Student: A phenylalanine sits in a loop of the target, a LuxR family transcriptional regulator from Betaproteobacteria, at a site that also includes a strand and a helix. How does a 67-residue minibinder meet that surface?

The target: MSASRLVLASSRPDRTEAMRAFEAGCVGYCHAFADRETLQQVQEVVAAGNVWVGRELMQQLLAAASHAAARRPAADAGWSAGLTEREREVSELAANGVSNRDIALRCRITERTVKAHLAAVFHKLNVTDRLQLALRVHGIS

The starting binder: MPEKITIRSYRQNEDNPEEVVLEEVVVARRGNTKIAIIGTVPPEEREEEEERMERAAELFLEVFAEQ

The two are predicted to dock like this:
Amino acid sequence: MSASRLVLASSRPDRTEAMRAFEAGCVGYCHAFADRETLQQVQEVVAAGNVWVGRELMQQLLAAASHAAARRPAADAGWSAGLTEREREVSELAANGVSNRDIALRCRITERTVKAHLAAVFHKLNVTDRLQLALRVHGIS
Amino acid sequence: MPEKITIRSYRQNEDNPEEVVLEEVVVARRGNTKIAIIGTVPPEEREEEEERMERAAELFLEVFAEQ
């Protein structure tokens, strides 16, 4: 018996609400007023069994990471230690919300290869999903 | 079951119990995916937020129902 997948859309998204939504089992969190293109990406990601983090929330996380990085500049390169160049490239694109299909197109590899790279990255960084990867890449967790 | 259900409720503001805020939840379903849309605003902004939430719910239904 398959479980329903829940996407939460908020008119006032914030980091705490997003964390609570994912803790409760949501597989997506985005702005209620996202445009059609964004919603199509959310649908594709969730239908594939992945987790979606909206670009606006990601930008808020990036702004916070940039402020923290200004205070600790030596820590920025540490997240990619132990990754191959291709693994790092795939990780950066995934952390910015690029779909596996679009990553495959940009990197001129297959989606299967993208998934293999991400699986290796998840193991090496001790993370479980793309949200945790995005937080690690952008220096937030 | 309907493809779209809109539930509107009013609750007390946790920071100021004398205030009432609108909480609107729109649930859309396609296959195994549910989408909940949440909006909370002070009562004086209610009409505008309800209109924006309804337009948002319609867009969610178009995208998820067509796919």

Tutor: The binder's helix lies against that residue, Phe33, and continues past target Arg36, Leu39 and Gln43. Its third strand pairs with the target's backbone from Arg5 to Ser11. Every structure and binding outcome here is an in silico prediction from a model's assessment of the interface, not a measurement.

Student: What do A36I and I38K do in the first trial?

Tutor: Binder Ala36 and Ile38 both belong to the paired strand, and Ile38 also touches target Leu8. The variant comes out ahead in the prediction and becomes the running best. The backbone pairing persists, Ile36 takes over the contact with Leu8, and Lys38 forms a salt bridge with target Glu17. The pair probably adds a charge attraction while keeping Leu8 covered, though neither mutation is tested alone.

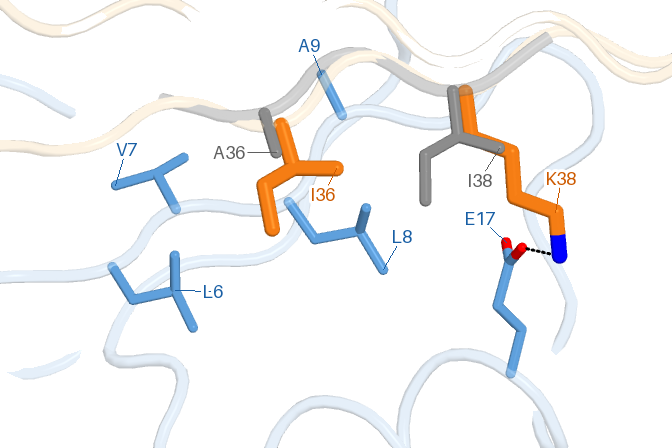
I38K and A36I beside target Leu8 and Glu17, with old side chains gray, new ones orange and target residues blue. In every panel, a dashed line is a polar contact in that particular model; the text counts only contacts that most of the models share.

Student: What about R29K, A56I, V63L and F64M together?

Tutor: Binder Arg29, in a loop, has no lasting target contact. On the helix, Ala56 meets target Phe33, Val63 meets Arg36, Leu39 and Gln40, and Phe64 meets Gln43. The set is strongly disfavored by the calculation. No reliable bound arrangement emerges, so crowding by the larger side chains at 56 and 63 is only a guess.

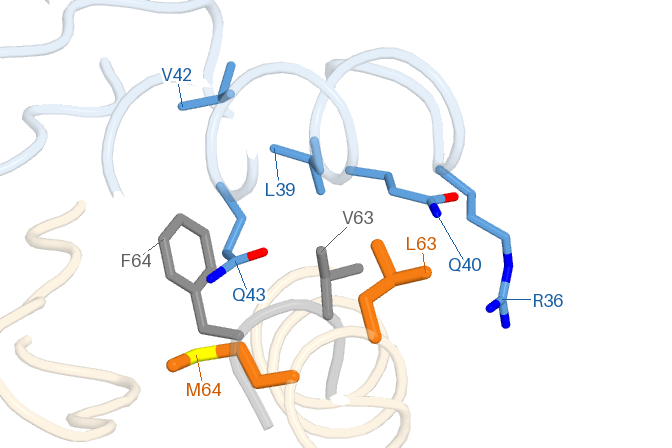
V63L and F64M near target Leu39, Gln40 and Gln43.

Student: And F64Y alone, on the ring that touches target Gln43?

Tutor: It underperforms in silico. Tyr64 keeps that contact, and binder Glu66 even gains a hydrogen bond to target Gln40, so the contacts don't explain the loss. Perhaps the hydroxyl is poorly suited to the nonpolar residues nearby.

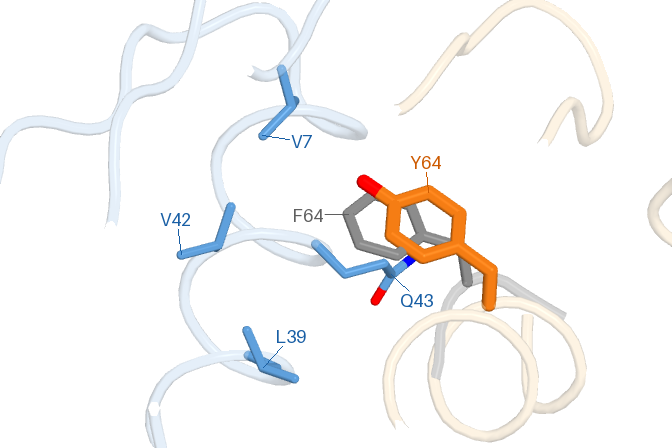
F64Y among target Val7, Leu39, Val42 and Gln43.

Student: E62R reverses a charge. What happens?

Tutor: Binder Glu62 forms a salt bridge with target Arg36, yet predicted binding is about unchanged, and the mutation is not kept. Arg62 puts a positive charge close to Arg36, which suggests that this bridge contributes little.

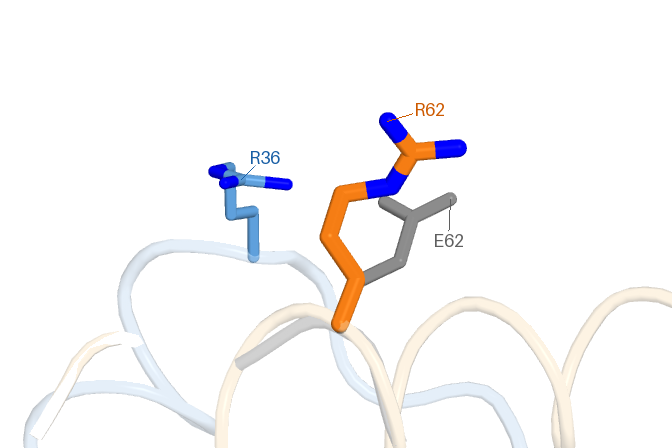
E62R next to target Arg36.

Student: How does E49M fare?

Tutor: In the running best, Glu49 on the helix only grazes target Ser11 and Phe33. The mutation is predicted to improve binding and is carried forward. Met49 rests against Phe33, and binder Ile37 gains contact with target Ala32. A flexible nonpolar chain probably suits the aromatic ring better than a carboxylate does.

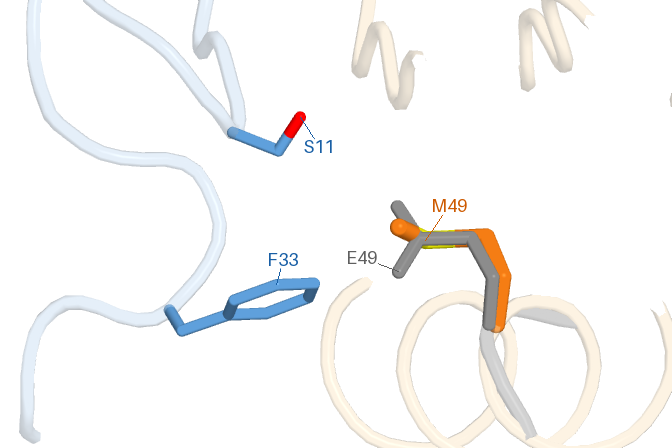
E49M with target Ser11 and Phe33.

Student: Back on the paired strand, what does I35Y do?

Tutor: Binder Ile35 makes only light contact with target Val7. The variant comes out behind in the prediction. Tyr35 reaches target Val7, Ala9 and Leu39, but binder Ile37 and Phe60 both lose touch with Ala9. The large ring may win its contacts by displacing its neighbors.

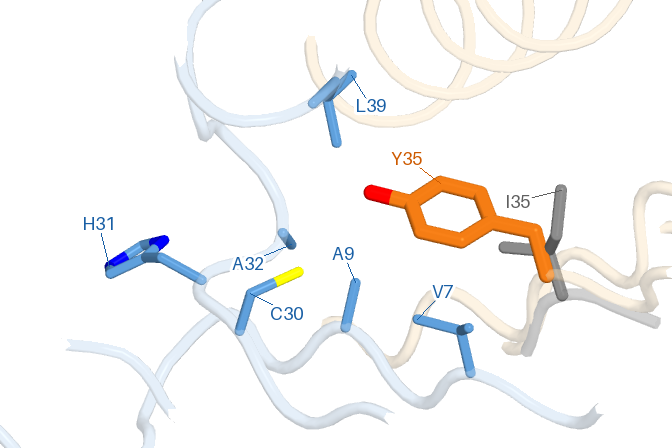
I35Y near target Val7, Ala9 and Leu39.

Student: What of the trial combining R52E, A56V, F60Y and E66M?

Tutor: All lie on the binder's helix. Arg52 and Ala56 touch target Phe33, Phe60 sits against Ala9, Cys30 and Leu39, and Glu66 has a salt bridge to Arg36. The combination is expected to reduce affinity. Tyr60 hydrogen-bonds to the backbone of target His31 but leaves Cys30, and Met66 gives up the bridge. Glu52 and Val56 still touch Phe33, while binder Met49 and Met53 lose it. Disturbed packing around that ring is a plausible cause, but no single mutation can be blamed.

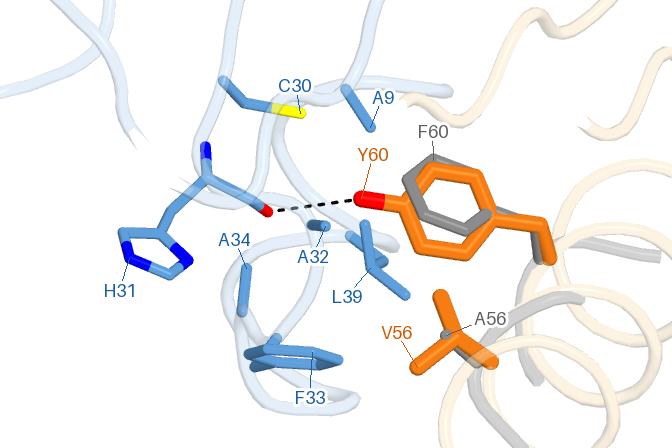
F60Y and A56V with target Cys30, His31, Phe33 and Leu39.

Student: And A56K with E66L, again at the contacts with target Phe33 and Arg36?

Tutor: The calculation disfavors this pair. Lys56 stays against Phe33 and hydrogen-bonds to the backbone of target Ala34, but Leu66 has no stable partner, and binder Ile37 loses target Ala9 and Ala32. Those losses may outweigh the added bond.

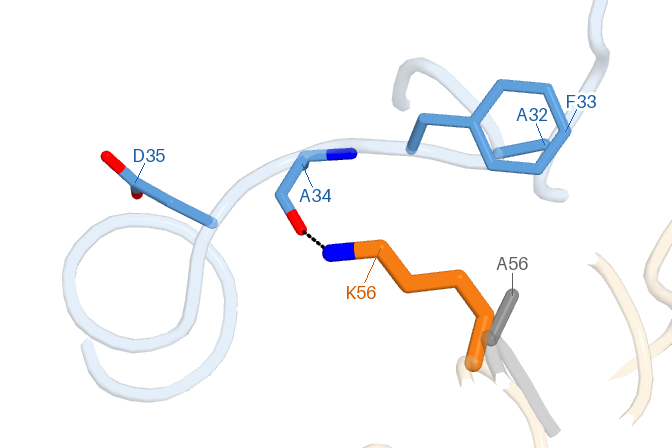
A56K beside target Ala32, Phe33 and Ala34.

Student: What does I35K do to the residue that brushes target Val7?

Tutor: It is predicted to impair binding severely, and the binder can no longer be placed with confidence. Lysine would probably bury an unpaired charge among nonpolar target side chains.

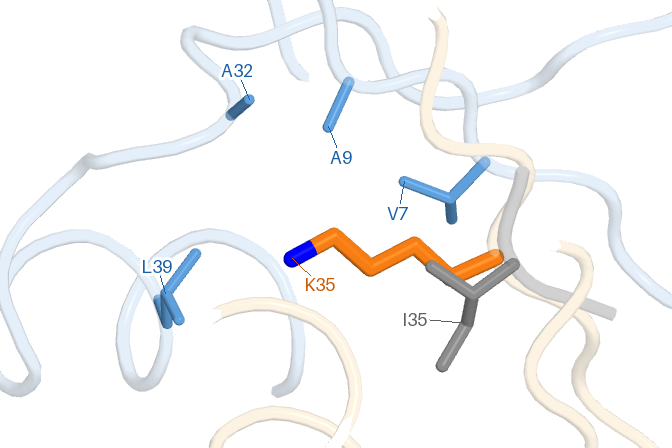
I35K, with the variant laid onto the earlier design's pose, near target Val7, Ala9 and Leu39.

Student: And I37D, two residues along?

Tutor: Binder Ile37 nestles against target Ala9 and Ala32. This variant falls far behind in the prediction, again without a dependable complex. Aspartate likely removes nonpolar contact and brings a charge that is costly to take out of water.

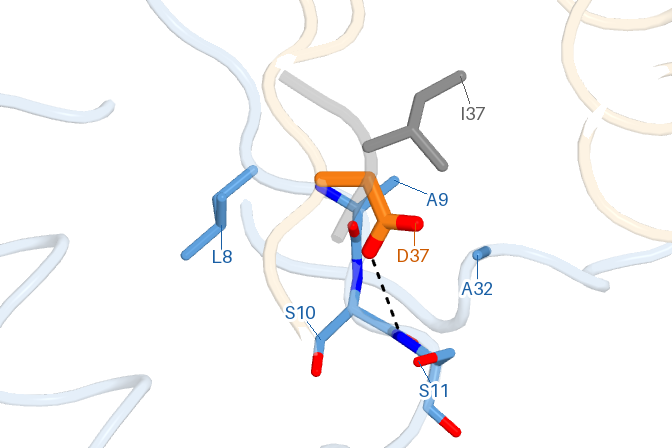
I37D near target Ala9, Ser11 and Ala32.

Student: How about K34P with R52E?

Tutor: Binder Lys34 makes backbone hydrogen bonds with target Arg5 and Val7 and touches Leu6, while Arg52 leans on target Phe33. The pair underperforms in silico. Pro34 touches target Ser4 and Leu6 and keeps the bond to Val7, but loses the one to Arg5, as fits proline's lack of an amide hydrogen. Glu52 stays on Phe33, but binder Met49 loses it, as in the other trial containing R52E. Either mutation could contribute.

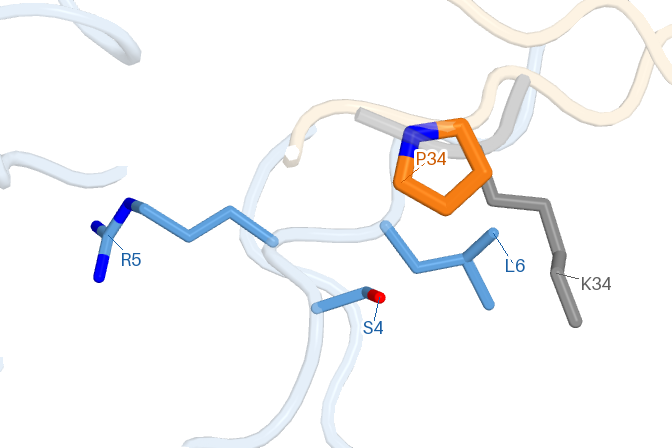
K34P alongside target Ser4, Arg5 and Leu6.

Student: What comes of I35S and Q67S?

Tutor: Binder Ile35 skims target Val7, and the terminal Gln67 skims target Gln43. The prediction comes out about level, so the running best stands. Both serines keep those faint contacts. Position 35 therefore seems to tolerate a small neutral residue better than a bulky or charged one.

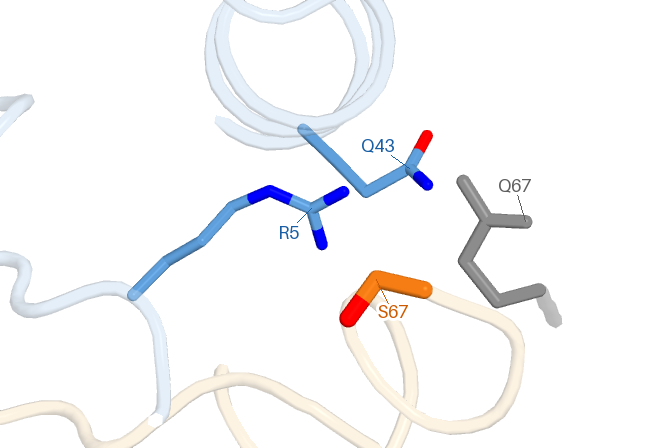
Q67S, with the old binder laid onto the new pose, near target Arg5 and Gln43.

Student: What does A28I change?

Tutor: Ala28, on the binder's second strand, has no persistent contact with the target. The mutation is favored by the calculation and joins the running best. Ile28 makes no such contact either, so the interface offers no explanation. Isoleucine is well suited to strands and might steady the binder's own fold.

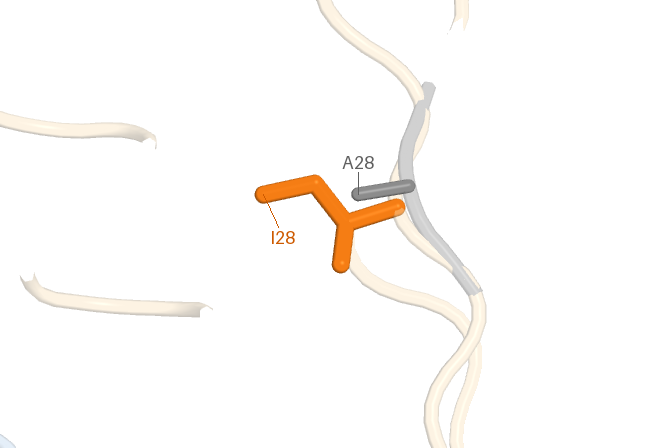
A28I, with no target residue close enough to draw.

Student: And V21I, L22I, V27T and M53L as a group?

Tutor: Binder Val21, Leu22 and Val27 lie on the second strand without engaging the target, while Met53 touches target Phe33. The group is expected to enhance affinity and is kept. Leu53 stays on Phe33, and the other three remain off the interface. Elsewhere, binder Glu19 gains a salt bridge to target Arg12, and Gly31 and Asn32 gain hydrogen bonds to target Arg5 and Ser4, while binder Thr33 loses its bond to Arg5. The binder may settle a little differently, but the credit belongs to the whole set.

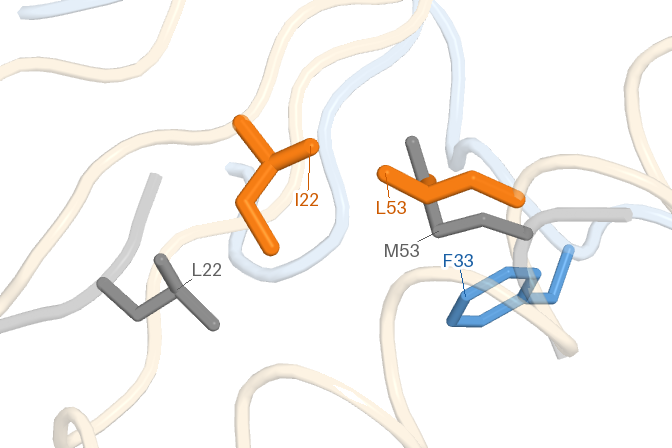
M53L and L22I, shown with target Phe33.

Student: What about Y10V?

Tutor: Tyr10, on the binder's first strand, has no regular target partner. The calculation shows little preference, and tyrosine stays. Val10 finds no partner either, which may be why the swap matters so little.

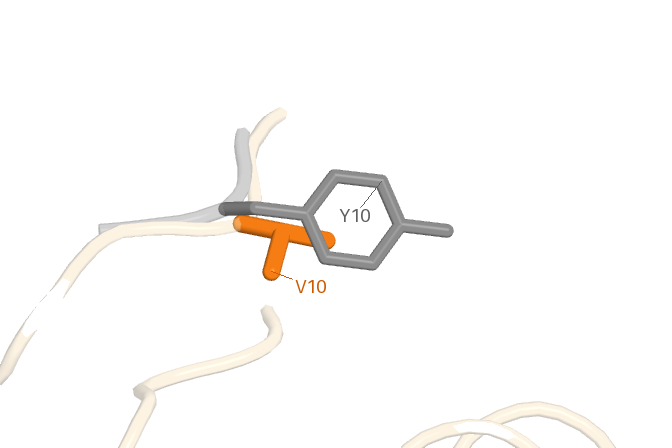
Y10V, with the old binder laid onto the new pose and no target residue near enough to draw.

Student: And E14P?

Tutor: Binder Glu14 sits in a loop with no sustained target contact. Predicted binding is essentially the same, and the mutation is not adopted. Pro14 also stays clear of the target, and the loop presumably accommodates its stiffness.

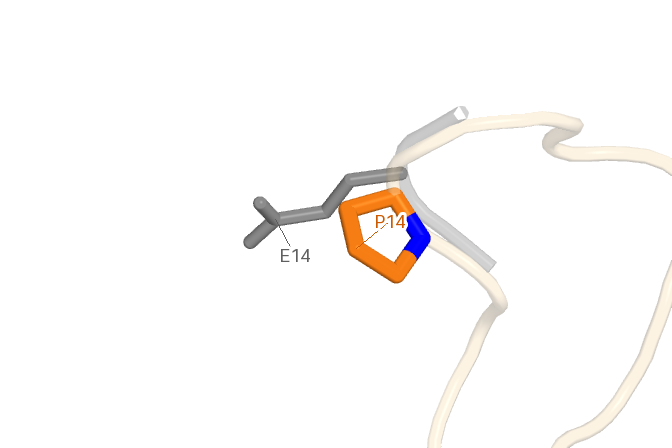
E14P, with no target residue in drawing range.

Student: Which design is best overall?

Tutor: The one carrying V21I, L22I, V27T, A28I, A36I, I38K, E49M and M53L. It far outperforms the start in silico, and its interface is modelled with confidence.

Its sequence: MPEKITIRSYRQNEDNPEEVIIEEVVTIRRGNTKIIIKGTVPPEEREEMEERLERAAELFLEVFAEQ

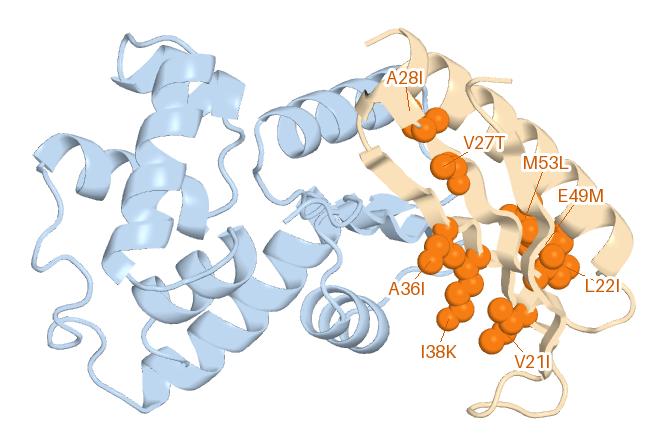
The whole final complex, with the target pale blue, the binder pale orange and side chains that differ from the start as orange spheres.

Student: So what does this target want from a binder?

Tutor: The predictions favor a strand whose residues 32, 34, 36 and 38 pair with the target's backbone. Along it, they favor Ile36 against target Leu6 and Leu8 together with Lys38 near Glu17, and nonpolar Ile37 by Ala32. On the helix, they favor Met49, Arg52, Leu53 and a small Ala56 around target Phe33, then nonpolar Leu59, Phe60 and Val63 over Leu39, and phenylalanine rather than tyrosine at 64. Away from the interface, isoleucine is preferred to alanine at 28.

They disfavor lysine or tyrosine at binder position 35 and aspartate at 37. Proline at 34 and larger residues at 56 also look risky, although they appear only alongside other mutations. The charge at 62 seems to matter little, and a new hydrogen bond is no guarantee of a predicted gain when existing packing is lost.